# Shaping a nanobody against a RelE/StbE family toxin

This site posed a problem of mixed chemistry: aromatic side chains and accessible backbone lay beside arginines and lysines, so a binder had to cover nonpolar surface while accommodating positive charge. The target was a type II toxin-antitoxin mRNA interferase toxin of the RelE/StbE family, from the Patescibacteria group.

Target sequence: MRLYFTSHFRRVFKQRCRKNQKLKIKIDRQIDLFQNNISHQSLRVHKLKGERINESAFWIEGNLRIVFVKDKQDLILTDIITHDEY

Starting nanobody: QVKLEESGGGSVQAGGSLRLSCAASGHTENIYFRGWFRQVPGKEREGVARIFIDIDIAWYADSVRDRFTISQDNAKNTVYLQMNSLKLEDTAIYYCTLVYEDKDPTDESNLVWGQGTQVTVSS

Folding the sequences together gives this model.
């Protein structure tokens, strides 16, 4: 599976990690775990509901999650959201 | 126009290491990722590794994960591939690639390709 990032994801990633190296390190680790084993239980992978039913999310820390879509052999990270933004 | 120049290929015994380099010149603005593909003669090209410029996150094919490391020096417009614990099956032509931010990166016709450098692993 190949990994890609939307422009929106890249902007939110830089904004959320600005002056927050601990968060960047955690996101880096969770993305690496996701690439190696998408089904790992600690990621808590699940589909989103409603308008976003074609999107899924995995857990970072606290209430933060990364939104992604799977397109054939590609994993596309689209957003970083809080649980309240579902 | 952008020009990609690979270096560092060659012959090595199994278990050995090589480091590939690729310098980009010309139009080097707004690059989305740099990466490496490889091709065994008679087979399709396959992605090996890529590194995303503005977020500095890497992706690896399963076959090379934990043995290969991609890195970049954006000031030099250069991407590197450190290849450790080389196996016979790593023998291939290795191609440096990049794609610009305004192109669909899942469409391989949008990749820019170097000329390739041969890596040969022998027992």
């Amino acid at each position: 599976m190949r990994l890609y990032f939307t422009s929106h994801f890249r902007r939110v990633f830089k904004q959320r990690c600005r002056k927050n190296q601990k968060l960047k390190i955690k996101i880096d680790r969770q993305i690496d775990l996701f690439q190696n084993n998408i089904s790992h239980q600690s990621l808590r992978v699940h589909k989103l509901k409603g308008e976003r039913i074609n999107e899924s999310a995995f857990w970072i820390e606290g209430n933060l999650r990364i939104v992604f879509v799977k397109d054939k052999q590609d994993l596309i990270l689209t957003d970083i959201i809080t649980h309240d933004e579902y | 126009q952008v020009k990609l120049e690979e270096s560092g290929g060659g012959s090595v015994q199994a278990g050995g290491s090589l480091r590939l380099s690729c310098a980009a010149s010309g139009h080097t603005e707004n690059i989305y990722f740099r990466g490496w593909f490889r091709q065994v003669p008679g087979k399709e090209r396959e992605g090996v590794a890529r590194i995303f410029i503005d977020i500095d996150i890497a992706w690896y094919a399963d076959s090379v994960r934990d043995r290969f490391t991609i890195s970049q020096d954006n000031a030099k417009n250069t991407v590197y591939l450190q290849m450790n614990s080389l196996k016979l099956e790593d023998t291939a032509i290795y191609y440096c690639t990049l794609v610009y931010e305004d192109k669909d990166p899942t469409d391989e016709s949008n990749l820019v390709w170097g000329q390739g450098t041969q890596v040969t692993v022998s027992s």

Numbering runs sequentially along each chain, not by an antibody scheme. Nothing was measured in a laboratory: all structures and outcomes were computed predictions. Each mutant was built on and compared with the parent, meaning the best design so far.

## F52->E and W59->E

In the mutant with F52->E and W59->E, predicted recognition of the target was far poorer than in the parent. In the binder's CDR2, F52 had rested against target strand residues Y4 and F5, while W59 had covered target R2 and L3 and hydrogen-bonded to the M1 backbone. The mutant could not be placed reliably. Glutamates probably could not replace that aromatic surface, although the two effects were not separated.

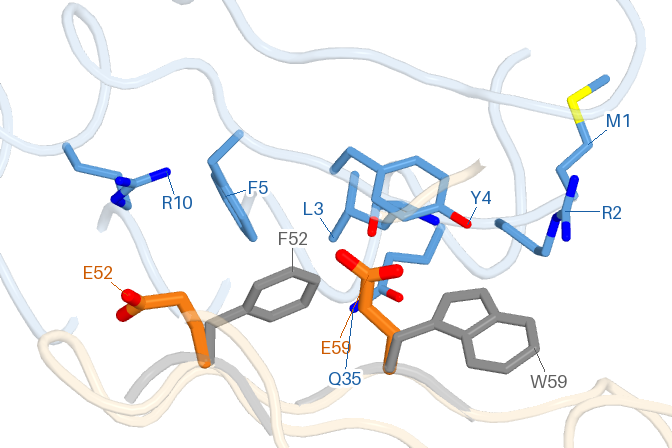
F52->E and W59->E overlaid on the parent's pose near target R2, L3, Y4 and F5, with old side chains gray, new ones orange and target residues blue. Each close-up shows one of several predicted models, with close polar atoms joined by dashes; the discussion ignores those that don't recur across predictions.

## I57->G

I57->G brought a large loss of predicted affinity. This CDR2 isoleucine had nestled against target F5 and the helix residue F13, and without it the binding geometry was uncertain. Glycine removes the side chain and loosens the backbone, and either could have undone this nonpolar contact.

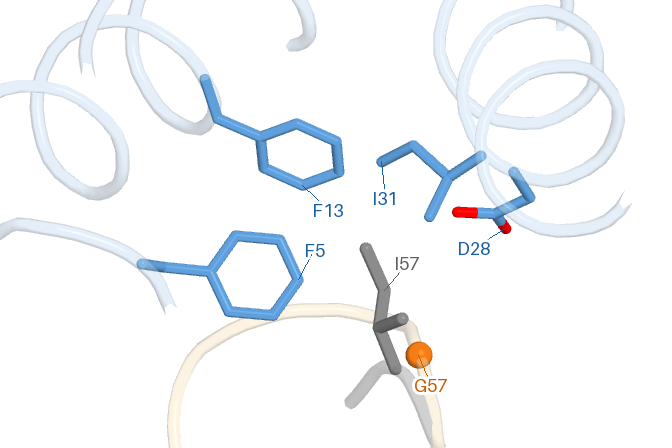
I57->G overlaid on the parent's pose beside target F5, F13, D28 and I31.

## Y32->S

As a result of Y32->S, much of the predicted affinity was lost. The CDR1 tyrosine had leaned on target R10 and hydrogen-bonded to the backbone of target F5. No dependable complex emerged with serine, whose hydroxyl was probably held too close to its own backbone to do the same job.

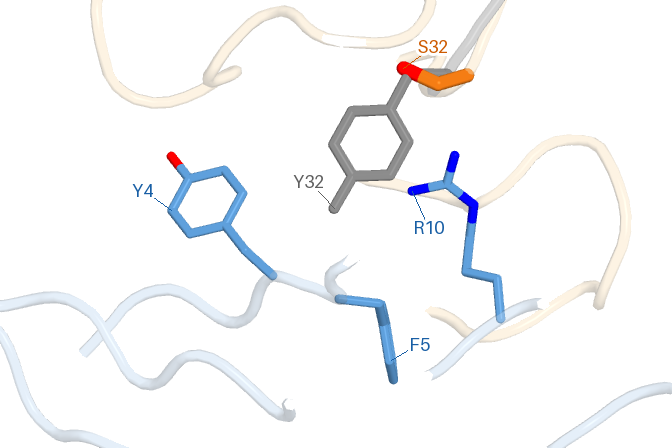
Y32->S overlaid on the parent's pose near target Y4, F5 and R10.

## Y32->E and W59->E

Modeling suggested that Y32->E with W59->E greatly loosened binding. The pair removed two binder rings that had bonded to the target backbone, at F5 and M1 respectively, and the mutant's placement was unresolved. Acids might seem suited to nearby target R10 and R2, but any attraction apparently failed to compensate. Neither replacement could be blamed alone.

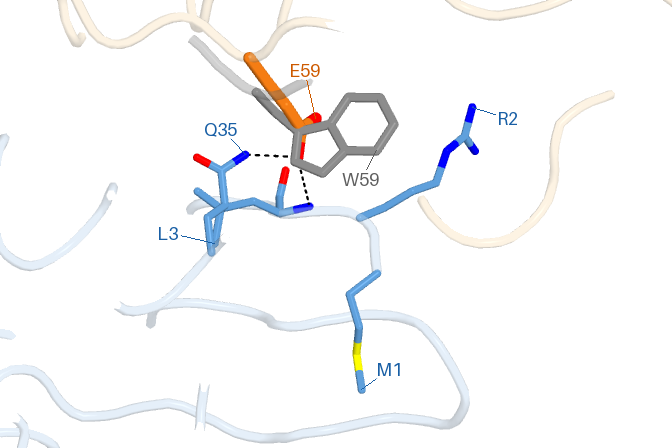
W59->E near target M1, R2, L3 and Q35.

## D104->P

D104->P was predicted to be strongly affinity-enhancing, and this mutant became the parent. Neither residue at this CDR3 position touched the target consistently, so contacts did not explain the gain. Proline restricts the backbone and may have favored a loop shape suited to binding.

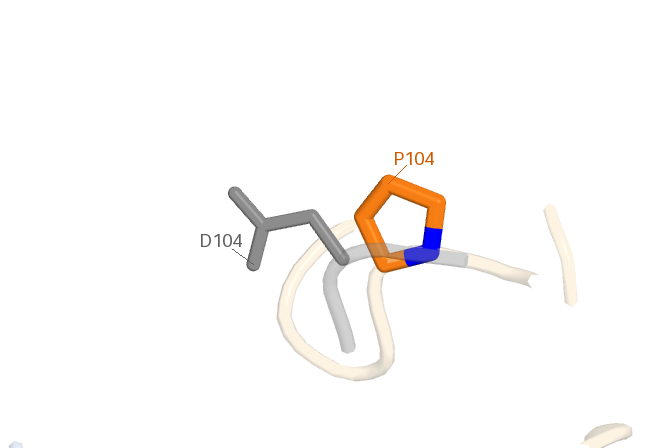
D104->P, with no target residue close enough to draw.

## Y32->D

With Y32->D, predicted recognition fell far below the parent's. The tyrosine's contacts with target F5 and R10 gave way to an uncertain arrangement. Like serine, aspartate is short and has no ring, and its charge did not appear to make up for that.

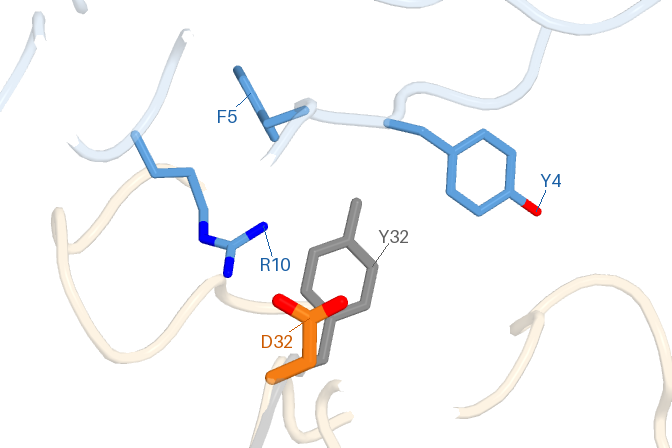
Y32->D overlaid on the parent's pose near target Y4, F5 and R10.

## Y32->F

Y32->F led to a large drop in predicted affinity. Phenylalanine still lay against target R10, but the hydrogen bond to the target F5 backbone was gone. Together with the serine and aspartate mutants, this suggested that the position needed a hydroxyl presented at the far end of a ring.

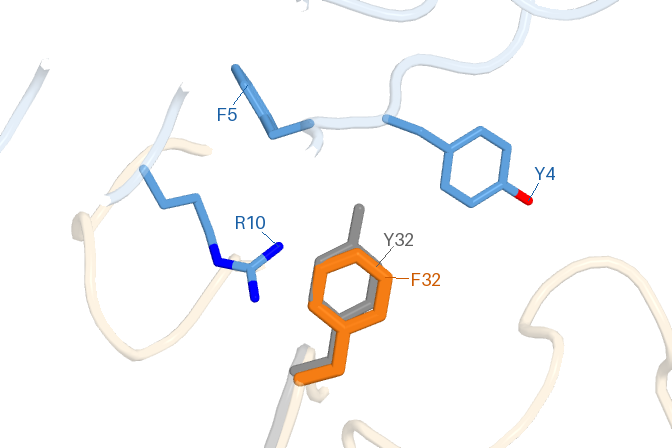
Y32->F beside target Y4, F5 and R10.

## A58->W

A58->W cost a great deal of predicted affinity. Both residues at this CDR2 position hydrogen-bonded through their backbone to target Q35, so the contacts left the loss unexplained. The bulky indole gained no new partner and may have disturbed the binder's own structure.

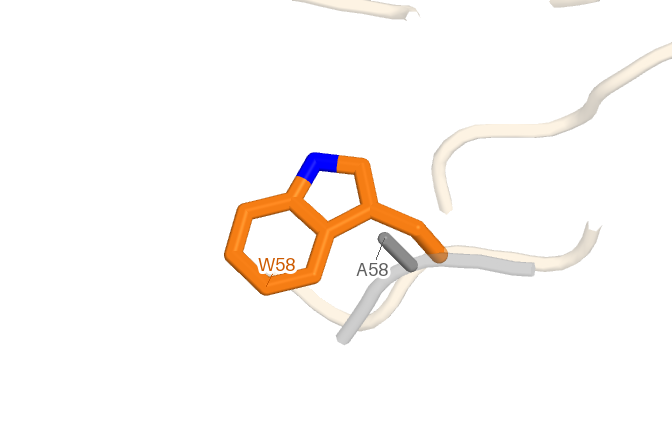
A58->W, with no target residue drawn.

## I55->W

The modeled result of I55->W was much looser binding. In CDR2, isoleucine had fitted among target F5, R10 and F13, whereas the tryptophan mutant found no convincing fit. A space bounded by those side chains was probably too tight for an indole, however hydrophobic.

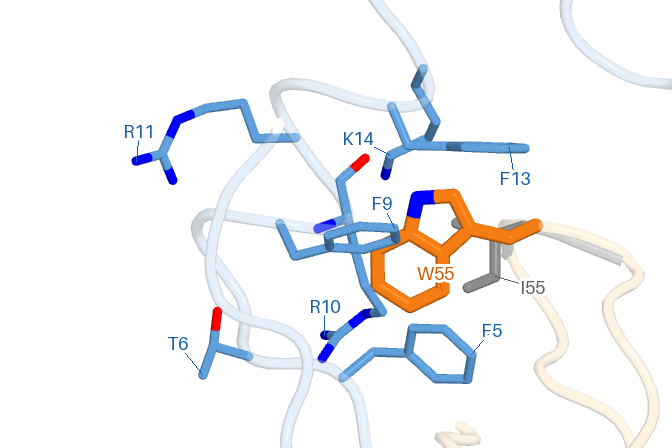
I55->W overlaid on the parent's pose near target F5, R10, F13 and K14.

## F52->Y

F52->Y was computed to be strongly affinity-reducing. Tyrosine kept the contact with target F5 and added a hydrogen bond to the target L3 backbone, but lost the packing against target Y4. Binder R50 also no longer sat close to the like-charged target R2. Despite two apparent benefits, accommodating the hydroxyl may have pulled the ring out of a better position.

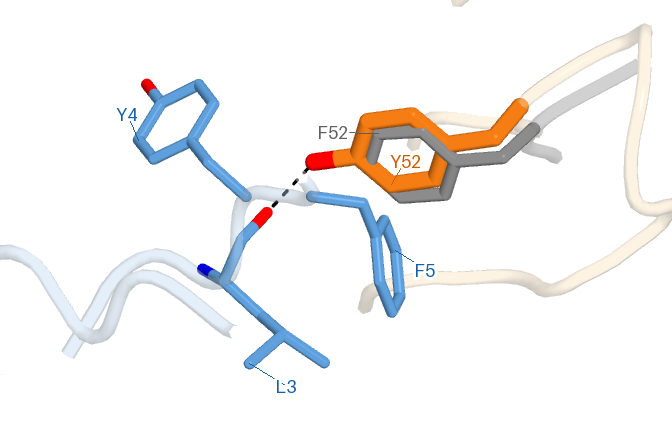
F52->Y beside target L3, Y4 and F5.

## D56->N

In the D56->N mutant, predicted recognition was about equal to the parent's, and the parent was kept. The CDR2 aspartate had only grazed target K24 and D28, and asparagine still brushed K24. Charge seemed to matter little at this peripheral position.

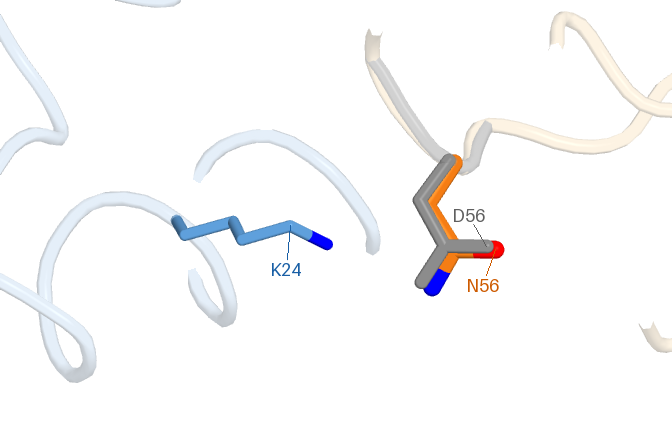
D56->N near target K24.

## V99->A and P105->I

V99->A with P105->I gave a gain in predicted affinity, and both were carried forward. In CDR3, position 99 had no lasting target contact before or after, while I105 kept proline's contact with target Y4 and also reached target T6. Binder Y32 gained packing against target Y4, binder T106 met target I76, and binder E108 formed a salt bridge with target R2 that the parent lacked. Fuller coverage around Y4 was a plausible cause, but neither replacement was tested alone.

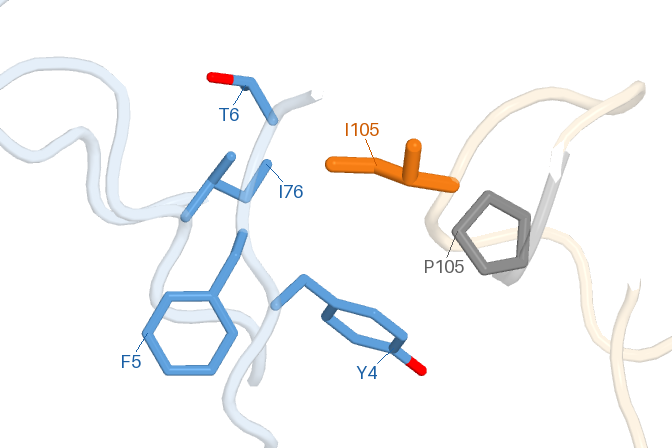
P105->I near target Y4, F5, T6 and I76, with the old binder laid onto the new pose.

## K103->Q

Following K103->Q, predicted affinity fell sharply. This CDR3 lysine had made no persistent target contact, yet the mutant could not be positioned with confidence. The contacts offered no explanation, though a role in supporting the loop was possible.

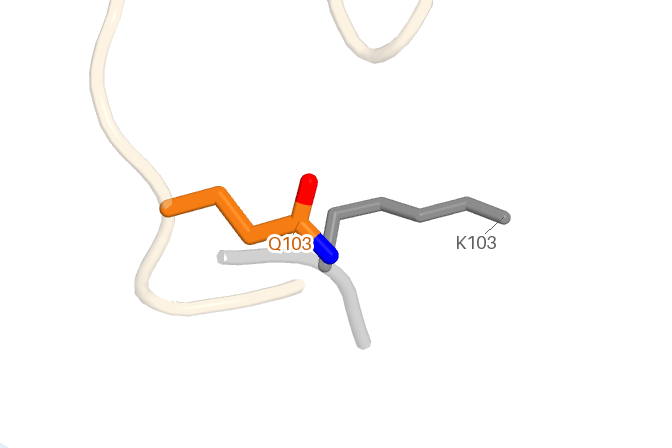
K103->Q overlaid on the parent's pose, with no target residue close enough to draw.

## E29->D

The model suggested that E29->D left binding essentially unchanged, and it was not adopted. Neither acid at this CDR1 position engaged the target steadily, so shortening the side chain while keeping its charge presumably disturbed little.

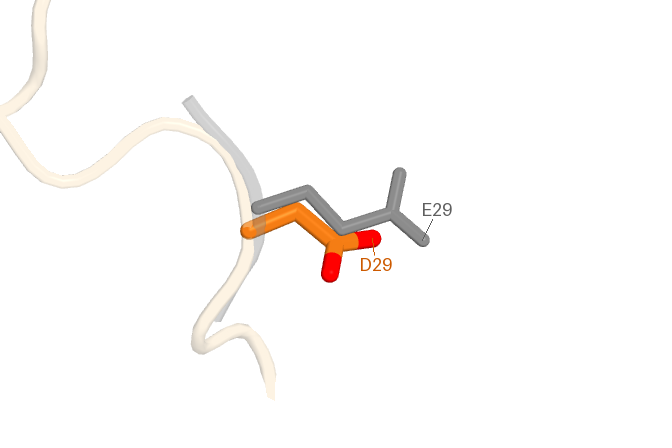
E29->D, with no target residue close enough to draw.

## R50->K

R50->K was predicted to be affinity-enhancing and entered the parent. The CDR2 arginine had hydrogen-bonded to target Y4 but sat near the positive target R2. Lysine only skimmed Y4 and no longer crowded R2, while binder T106 gained a backbone hydrogen bond to R2. Since lysine is also positive, the benefit probably came from where the charge sat.

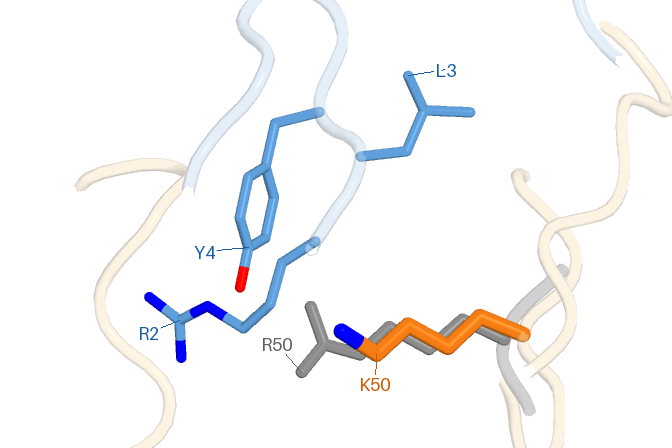
R50->K near target R2, L3 and Y4.

## D54->Y

In the D54->Y mutant, predicted recognition was far weaker than in the parent. The CDR2 aspartate had lain against target R10 and formed salt bridges with both R10 and K14 on the target helix. With tyrosine, no trustworthy arrangement remained, probably because a large neutral ring could not pair with those charges.

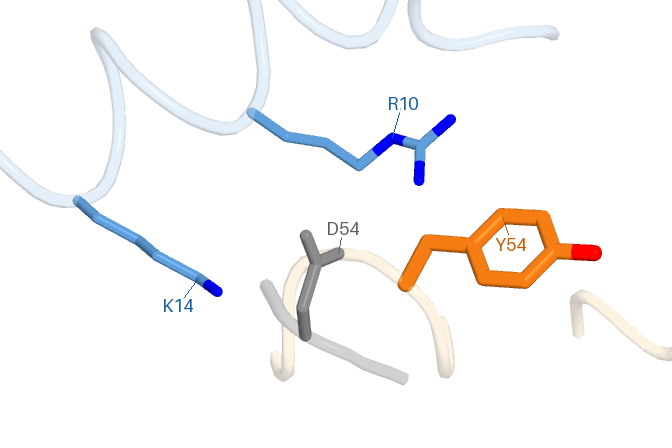
D54->Y beside target R10 and K14.

## K50->L and T106->Y

K50->L with T106->Y produced a large loss of predicted affinity. L50 gave up lysine's light touch on target Y4. In CDR3, Y106 kept threonine's packing against target Y4, D74 and I76 but lost the backbone hydrogen bond to target R2. Binder D56 and E108 lost hydrogen bonds to target K24 and Y4 respectively, although framework R65 gained one to target Q35. The interface seemed to have shifted, and either replacement could have been responsible.

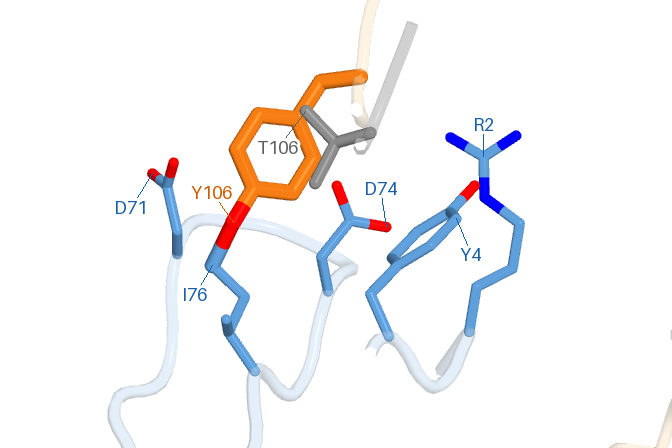
T106->Y near target R2, Y4, D71, D74 and I76.

## What the target favored

The best design carried R50->K, V99->A, D104->P and P105->I. It had a confidently modeled interface and was predicted to bind far better than the starting nanobody.

Final nanobody: QVKLEESGGGSVQAGGSLRLSCAASGHTENIYFRGWFRQVPGKEREGVAKIFIDIDIAWYADSVRDRFTISQDNAKNTVYLQMNSLKLEDTAIYYCTLAYEDKPITDESNLVWGQGTQVTVSS

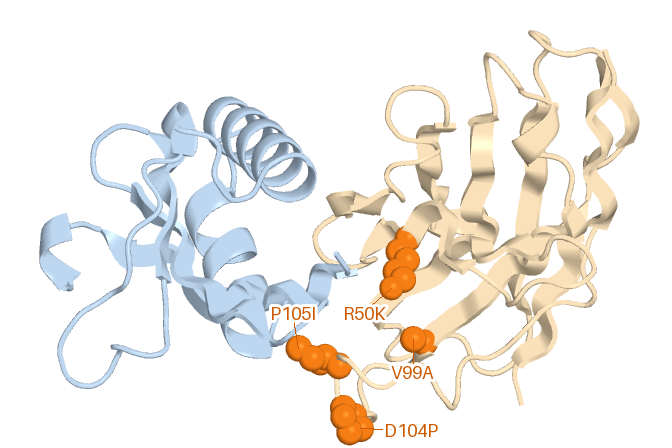
The final complex, with the target pale blue, the binder pale orange and side chains that differ from the start as orange spheres.

The predictions favored closely fitted nonpolar side chains over target Y4, F5 and F13: phenylalanine at binder position 52 and isoleucines at 55 and 57. Binder Y32 appeared to need both ring and hydroxyl to bond to the target F5 backbone. Binder W59, I105 and T106 extended coverage along the target's strands, though none was tested alone.

Around this core, the models favored an acid at binder position 54 facing target R10 and K14, supported by binder salt bridges from E101 to target R10, E108 to target R2 and R65 to target D32. They preferred lysine to arginine at position 50, and favored P104 and K103 in CDR3 even without steady target contacts.

The predictions argued against swapping interface aromatics for acids, stripping the side chain from 57, adding bulk at 55 or 58, and placing a hydroxyl on F52 at the expense of its packing against target Y4.